Antibody changes at a mixed polar and hydrophobic site on HypA

A protein surface that sets greasy side chains beside acidic groups and exposed backbone poses a chemical problem: a binder must cover the former without stripping the latter of hydrogen-bond partners. The target here was such a surface on the hydrogenase maturation nickel metallochaperone HypA from unclassified Candidatus Omnitrophota, and the binder was an antibody Fv. All structures and outcomes were model predictions, untested by experiment.

Target sequence, possibly a single domain: MHETHLIKNILKYLEEEEKVSSRKIRKVYIALSEFGGISREHFLEHYRQESRGSRWNNLDIEFKKRIFGPELEITRIDFNPLN

Starting heavy and light chains: VH: EVQLQESGPSLVKPSQTLSLTCSVTGDSLTLHSWSWIRKFPGNKLEYMGYIELLDDRDYHPSLKSRISITRDTSKNQYYLQLNSVTTEDTATYYCARIFGLYWGQGTSVTVSS VL: DIVLTQSPATLSVTPGDSVSLSCRASQSIGKALHWYQQKSHESPRLLIKYASIRNSGIPSRFSGSGSGTDFTLSINSVETEDFGMYFCQQQYTKSVTFGGGTKLEIK

Structure prediction before any mutation:
Amino acid sequence: MHETHLIKNILKYLEEEEKVSSRKIRKVYIALSEFGGISREHFLEHYRQESRGSRWNNLDIEFKKRIFGPELEITRIDFNPLN
Amino acid sequence: EVQLQESGPSLVKPSQTLSLTCSVTGDSLTLHSWSWIRKFPGNKLEYMGYIELLDDRDYHPSLKSRISITRDTSKNQYYLQLNSVTTEDTATYYCARIFGLYWGQGTSVTVSS
Amino acid sequence: DIVLTQSPATLSVTPGDSVSLSCRASQSIGKALHWYQQKSHESPRLLIKYASIRNSGIPSRFSGSGSGTDFTLSINSVETEDFGMYFCQQQYTKSVTFGGGTKLEIK
Repeated sequence: MHETHLIKNILKYLEEEEKVSSRKIRKVYIALSEFGGISREHFLEHYRQESRGSRWNNLDIEFKKRIFGPELEITRIDFNPLN
Repeated sequence: EVQLQESGPSLVKPSQTLSLTCSVTGDSLTLHSWSWIRKFPGNKLEYMGYIELLDDRDYHPSLKSRISITRDTSKNQYYLQLNSVTTEDTATYYCARIFGLYWGQGTSVTVSS
Repeated sequence: DIVLTQSPATLSVTPGDSVSLSCRASQSIGKALHWYQQKSHESPRLLIKYASIRNSGIPSRFSGSGSGTDFTLSINSVETEDFGMYFCQQQYTKSVTFGGGTKLEIK
């Protein structure tokens, strides 16, 4: 499935971002293109399958729809606060 | 199944306003962006503009001064108005969902005196 | 505006030939490039979205590749129903633009 490849790349990216930053990711913001046809519900269904058994399975994800640009894009990442 | 159908005059005189209607079935206008695209003689395609949620609109810069796209959600129709037409506006006009996911059948419009 | 340049303008082939159509963008557009087919007296039909993803119902003989500025539509073993116009389109910005088209015609 095309979505499976996208999600595997997302998970790899998030793991790398935590490693580089030495911080825990709290929330991710994802833009989905209306033209691409990926719905929030369809994305989450595949995301839960691909993230099963990992800490990413319960990640807080916020979605927005766009009418142009990439099919799927991470637009923002929030980390846990520093002490 | 989403279907789009253009309707309107096939002949318009220079300096007049071209008015076209797109009738949509199988989807609601309120949920997506809806566009007008035209094809000139010689097979050149031009994006003209769109209307989306909350009547947000955007138009091709070259048409901005004379184009208007509106909608009537109760009829599930959206409209093109192109003012002050010239012979250079002769084209086949298409309505389209989201810049070309679905296309209407097209309506041929000739601008001639 | 992002200019899309398609080449060749016309491609004459015999059914069964394999062909490649080029689309080049005036700036990087990532993978936000789509391919359309328009046969005589028909509306355009979406073939490939996001450079390489076949739209639903499109035969597997159609494929797309590329990213950035250089994109290719490939047709493996052209069939008689494939003749017509092919357009690329970018949706990288809201100022959507099309290429000038490639005519695929029978030799």

Numbering runs sequentially along each chain, not by an antibody scheme. Binder residues are marked heavy or light. At the start, target F35 lay among heavy I98 and L101 and light H34, L46, K49, Y50 and Q91. On a nearby target loop, I67 met heavy Y50 and F99, and F68 met light K94. Each round altered the best design so far, the incumbent, and was compared with it.

Round 1. In terms of binding the target, heavy L101D presumably made the binder inferior to the incumbent, and it was dropped. This CDR-H3 leucine had rested against target F35, and the variant could not be placed reliably. Among these particular neighbours, a carboxylate may have been a poor substitute for hydrocarbon beside the ring.

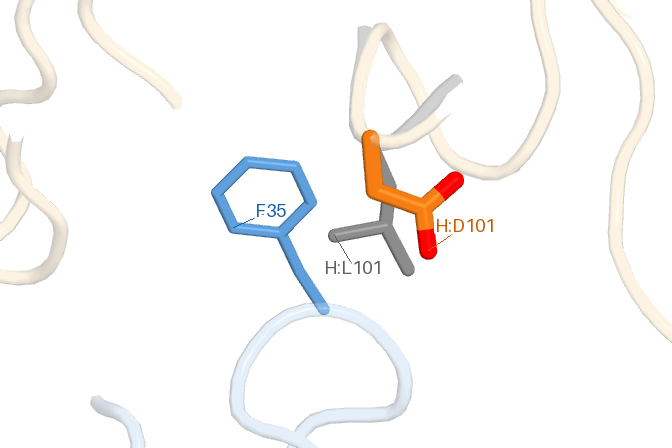
Heavy L101D overlaid on the earlier pose near target F35, with the old side chain gray, the new one orange and target residues blue. Each close-up shows one of several predicted models, with close polar atoms joined by dashes; the text counts only contacts that most of the models share.

Round 2. The complex with the heavy G100H variant was predicted to hold far less tightly than the incumbent's. The CDR-H3 glycine had only grazed target F35, and histidine gave no dependable binding mode. The loop probably lacked room for a ring, or needed glycine's backbone freedom.

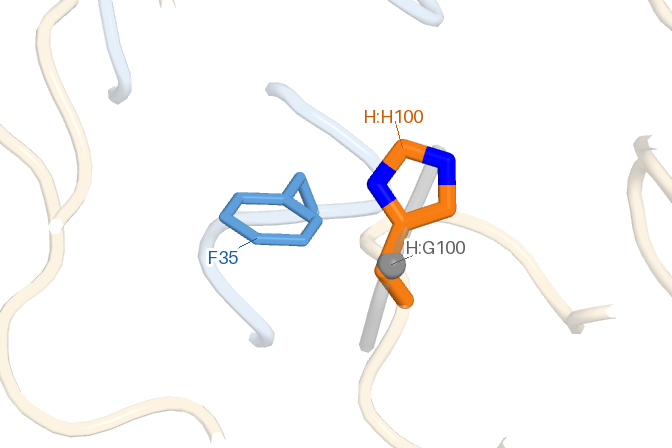
Heavy G100H overlaid on the earlier pose, with target F35.

Round 3. Summary for light Y50K: a large predicted setback. This CDR-L2 tyrosine had hydrogen-bonded to target S33 and lain against F35, P70 and E71. With lysine, the placement became uncertain. A flexible cation apparently could not replace a broad ring, even with acidic E71 nearby.

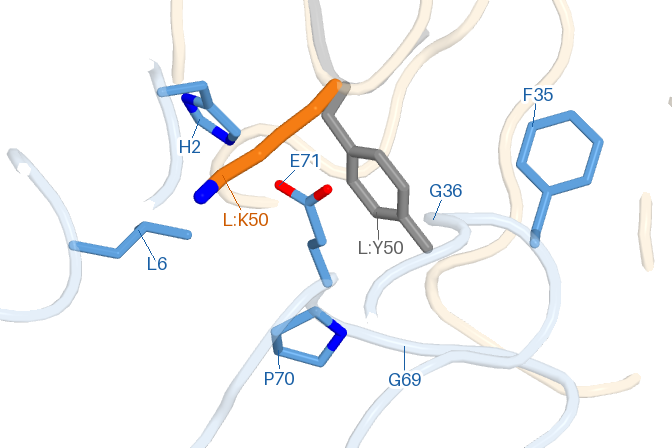
Light Y50K overlaid on the earlier pose, with target residues including F35, G36, P70 and E71.

Round 4. Heavy L31H presumably made the binder superior to the incumbent, and it was carried forward. Leucine and histidine alike only brushed target E34 from CDR-H1, so the contacts did not explain the gain. A polar residue may simply have suited this peripheral position better.

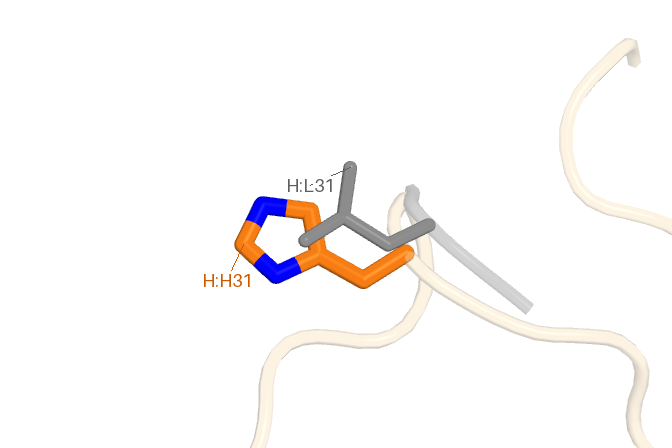
Heavy L31H, with no target residue near enough to be drawn.

Round 5. The heavy L101E variant was predicted to bind much less tightly than the incumbent. Where leucine had pressed against target F35, glutamate hardly reached it, and the binding pose moved. As in round 1, an acid introduced alone seemed to unsettle the ring's surroundings.

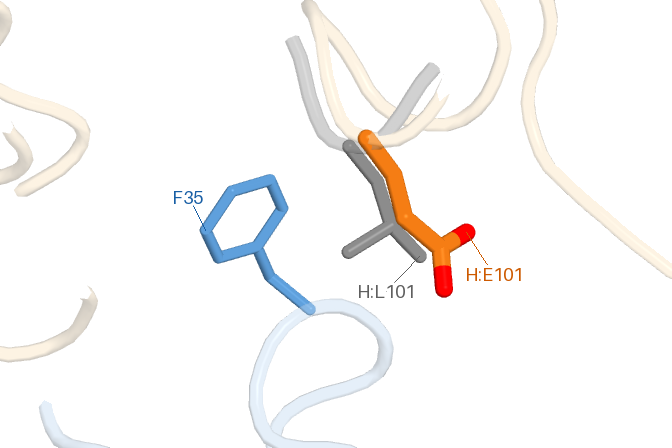
Heavy L101E beside target F35.

Round 6. Summary for heavy S33Q with light Y50W and I53F: a predicted setback. Heavy Q33 gave up serine's hydrogen bond to target E34 and leaned on I67. Light W50 kept contact with target F35, P70 and E71, but traded hydrogen bonds to S33 and the G36 backbone for one to the F35 backbone. Light F53 met target H2, as isoleucine had. Heavy Y50 and F99 gained contact with target F68, and light Y92 a backbone bond to G69. These gains evidently fell short, though no single change could be blamed.

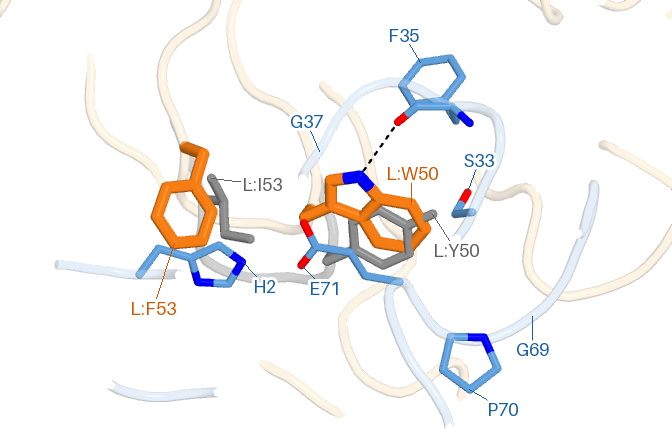
Light Y50W and I53F, with target residues including H2, S33, F35, P70 and E71.

Round 7. For binding, light Y92S presumably left the design on par with the incumbent, which stayed in place. Both side chains at this CDR-L3 position only skimmed target F68 and G69, suggesting that the ring contributed little.

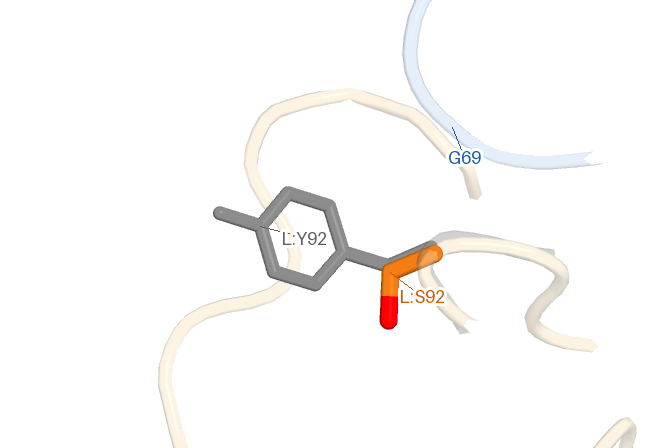
Light Y92S beside target G69.

Round 8. The complex with the heavy H31E variant was predicted to hold more tightly, and this design became the incumbent. Histidine's faint contact with target E34 gave way to a hydrogen bond from the backbone of heavy E31 to target K65. Glutamate may have favored that approach through attraction to the lysine, although no salt bridge was seen.

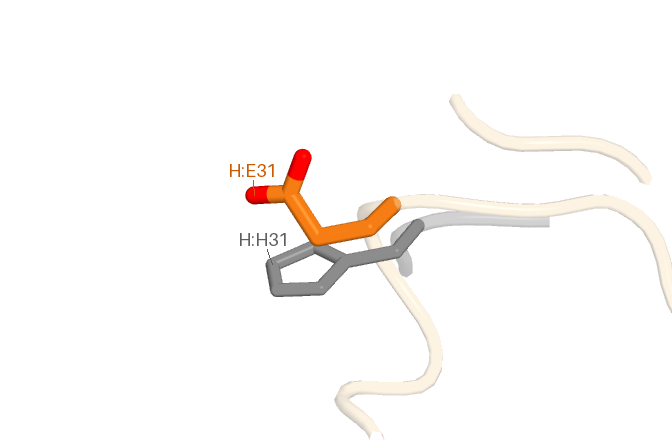
Heavy H31E, with no target residue close enough to appear.

Round 9. Summary for heavy S33R and I98V with light Y50K: a large predicted setback. Heavy S33 had hydrogen-bonded to target E34, heavy I98 had covered E34 and F35, and light Y50 had engaged S33, F35, G36 and E71. The variant had no trustworthy placement. Light Y50K had been very damaging alone and could have sufficed, leaving the heavy changes unjudged.

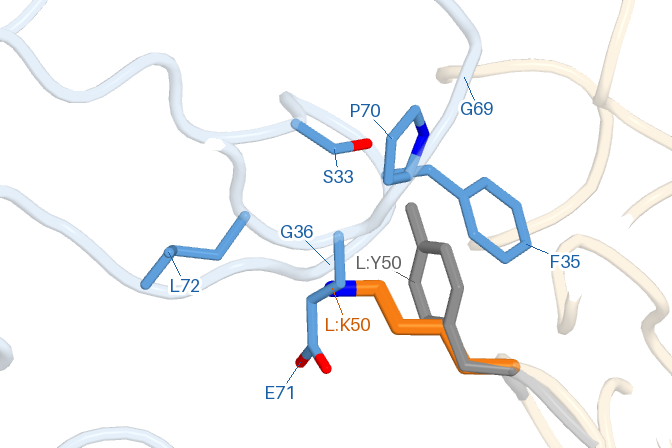
Light Y50K overlaid on the earlier pose, with target residues including S33, F35, G36 and E71.

Round 10. Heavy F99V presumably left the binder inferior to the incumbent. The CDR-H3 phenylalanine had lain against target I67, whereas valine merely grazed F35. Heavy S33 picked up contact with I67, and light Q91 bonded to the I67 backbone and touched F68. These adjustments apparently did not repay the loss of a large hydrophobic face.

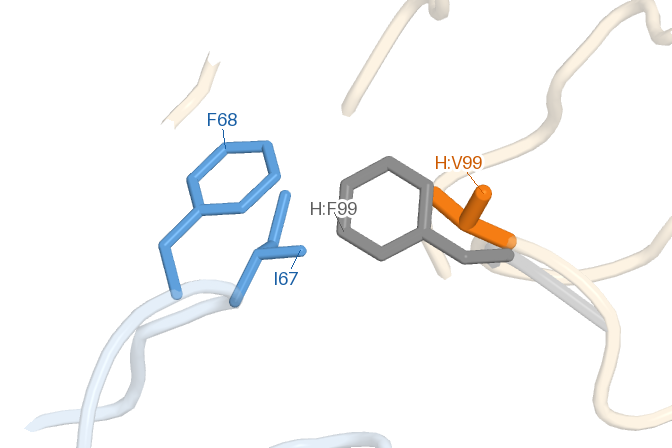
Heavy F99V, with target I67 and F68.

Round 11. The variant with heavy E31L and S33Y and light K49R was predicted to bind far less tightly than the incumbent. The original residues had hydrogen-bonded to target K65, E34 and the G36 backbone, respectively, and no credible complex emerged after their replacement. Heavy E31L undid earlier gains, and the bulkier tyrosine and arginine may have crowded the interface, but their shares could not be separated.

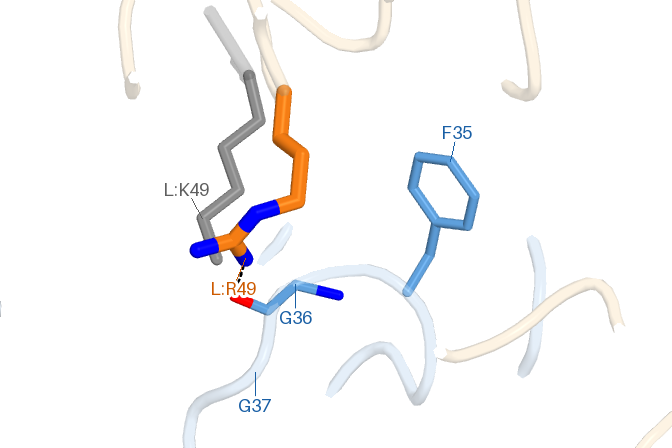
Light K49R, with target F35, G36 and G37.

Round 12. Summary for light Y50R: a large predicted setback. Tyrosine had bonded to target S33 while covering F35, G36 and E71, and arginine left the binding mode unresolved. Its flat guanidinium group evidently served no better than lysine's amine as a stand-in for the phenol.

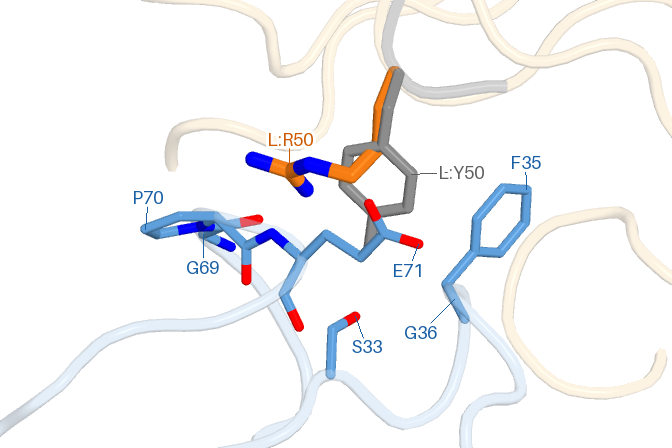
Light Y50R overlaid on the earlier pose, with target residues including S33, F35, G36 and E71.

Round 13. Heavy I98N and F99A with light Q91S presumably made the binder inferior to the incumbent. Heavy N98 kept target F35 but lost E34, and heavy A99 touched F35 instead of I67. Light S91 retained the backbone bond to target G69 but no longer met F35. Heavy H32 gained a hydrogen bond to target E34, and light Y50 gained one to the G69 backbone, along with contact to P70. Thinning the hydrophobic part of CDR-H3 was a plausible cost, consistent with round 10, but was not isolated here.

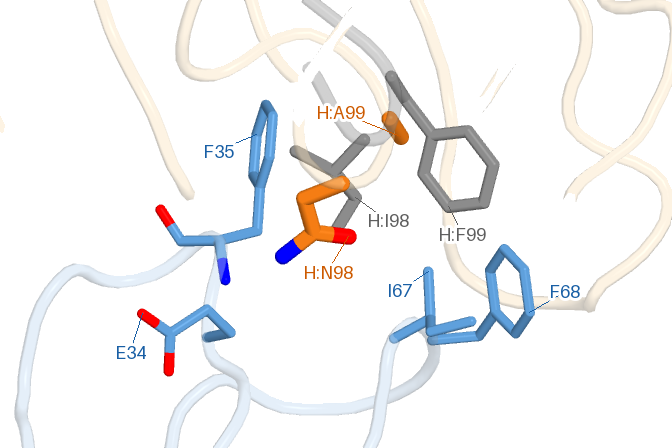
Heavy I98N and F99A, with target E34, F35, I67 and F68.

Round 14. The light A32V variant was predicted to bind more tightly and took over as incumbent. The CDR-L1 alanine had scarcely reached target G69, while valine settled against both G69 and P70. Its extra methyl groups probably filled a gap beside this loop without burying a polar group.

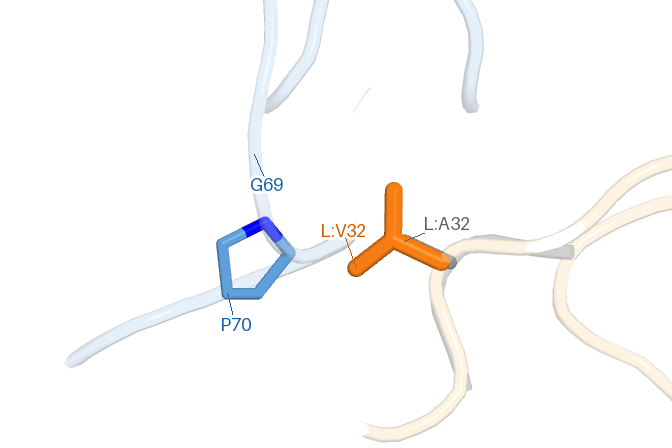
Light A32V beside target G69 and P70.

Round 15. Summary for heavy Y50D: a large predicted setback. The CDR-H2 tyrosine had covered target I67, and aspartate made no lasting target contact. Heavy S33 also lost its hydrogen bonds to target E34 and heavy I98 its contact with I67, although light K49 gained contact with F35. The ring therefore seemed to support its neighbours as well as shielding I67.

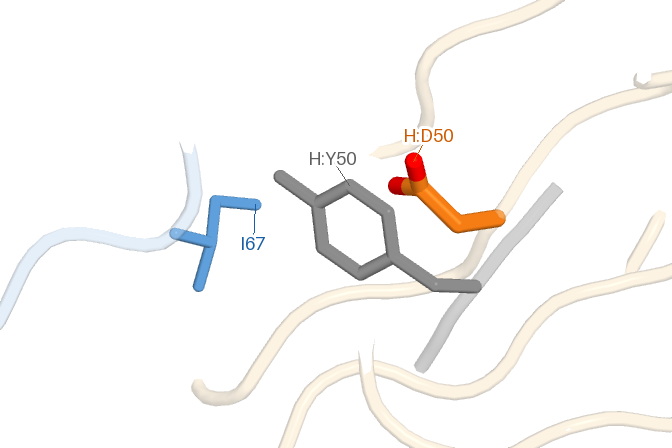
Heavy Y50D near target I67.

Round 16. Heavy I98L and L101K with light Y50Q presumably left the binder far inferior to the incumbent. All of the replaced residues had touched target F35. Heavy I98 had also met target E34 and I67, and light Y50 had bonded to S33 and the G36 backbone. The variant could not be positioned with confidence. Disturbing several sides of the F35 pocket was a likely cause, with individual effects unknown.

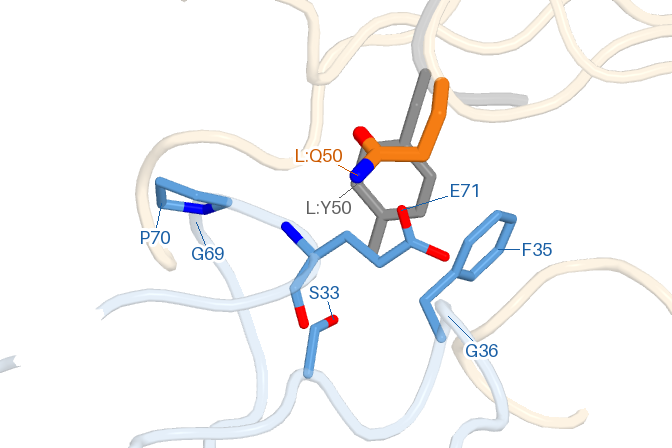
Light Y50Q overlaid on the earlier pose, with target residues including S33, F35, G36 and E71.

Round 17. The complex with heavy S33A and L101D and light Q91S was predicted to hold more tightly than the incumbent's, and all were kept. Heavy A33 lost the side-chain hydrogen bond to target E34, kept the backbone one and touched I67. Heavy D101 still lay against target F35, while light S91 let go of F35 but kept its backbone bond to G69. Heavy Y50 gained target F68 and heavy F99 gained F35. Against this, heavy E52 came close to like-charged target E34, heavy I98 lost I67, and light Y50 lost its G36 bond.

Heavy L101D had been unfavorable alone, and light Q91S had been part of a losing set. Smaller side chains may have let the pocket repack, but the benefit could be assigned only to the combination in this background.

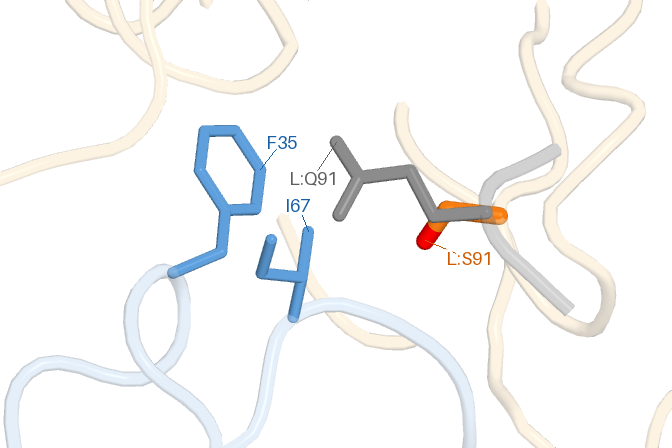
Light Q91S, with target F35 and I67.

The design from round 17 was the best overall, predicted to bind far better than the start and with a confidently modelled interface. It carried heavy L31E, S33A and L101D and light A32V and Q91S.

Final heavy and light chains: VH: EVQLQESGPSLVKPSQTLSLTCSVTGDSLTEHAWSWIRKFPGNKLEYMGYIELLDDRDYHPSLKSRISITRDTSKNQYYLQLNSVTTEDTATYYCARIFGDYWGQGTSVTVSS VL: DIVLTQSPATLSVTPGDSVSLSCRASQSIGKVLHWYQQKSHESPRLLIKYASIRNSGIPSRFSGSGSGTDFTLSINSVETEDFGMYFCQQSYTKSVTFGGGTKLEIK

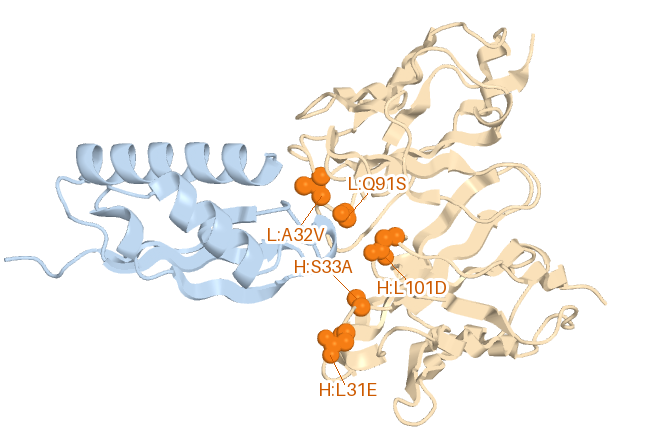
The whole final complex, with the target pale blue, the binder pale orange and side chains that differ from the start as orange spheres.

For this target, the predictions favored enclosing F35 while covering the loop from I67 to P70. Light Y50 appeared central, supplying a ring for target F35 and a hydrogen bond to S33, and no design that replaced it improved. Heavy I98 and light H34, L46 and K49 lined the same pocket, with light K49 also bonding to target backbone. Target I67 and F68 were best served by aromatic rings at heavy 50 and 99, and G69 and P70 by a compact hydrophobe at light 32.

The models also favored an acid at heavy 31, ahead of histidine and then leucine. Small residues at heavy 33 and light 91 preserved backbone bonds to target E34 and G69, and the light 92 side chain mattered little. They disfavored cations at light 50, histidine at heavy 100, and loss of the rings over target I67. Larger residues at heavy 33 appeared only in losing combinations. An acid at heavy 101 was unfavorable as a lone change, and aspartate succeeded there only in a design that also had smaller residues at heavy 33 and light 91.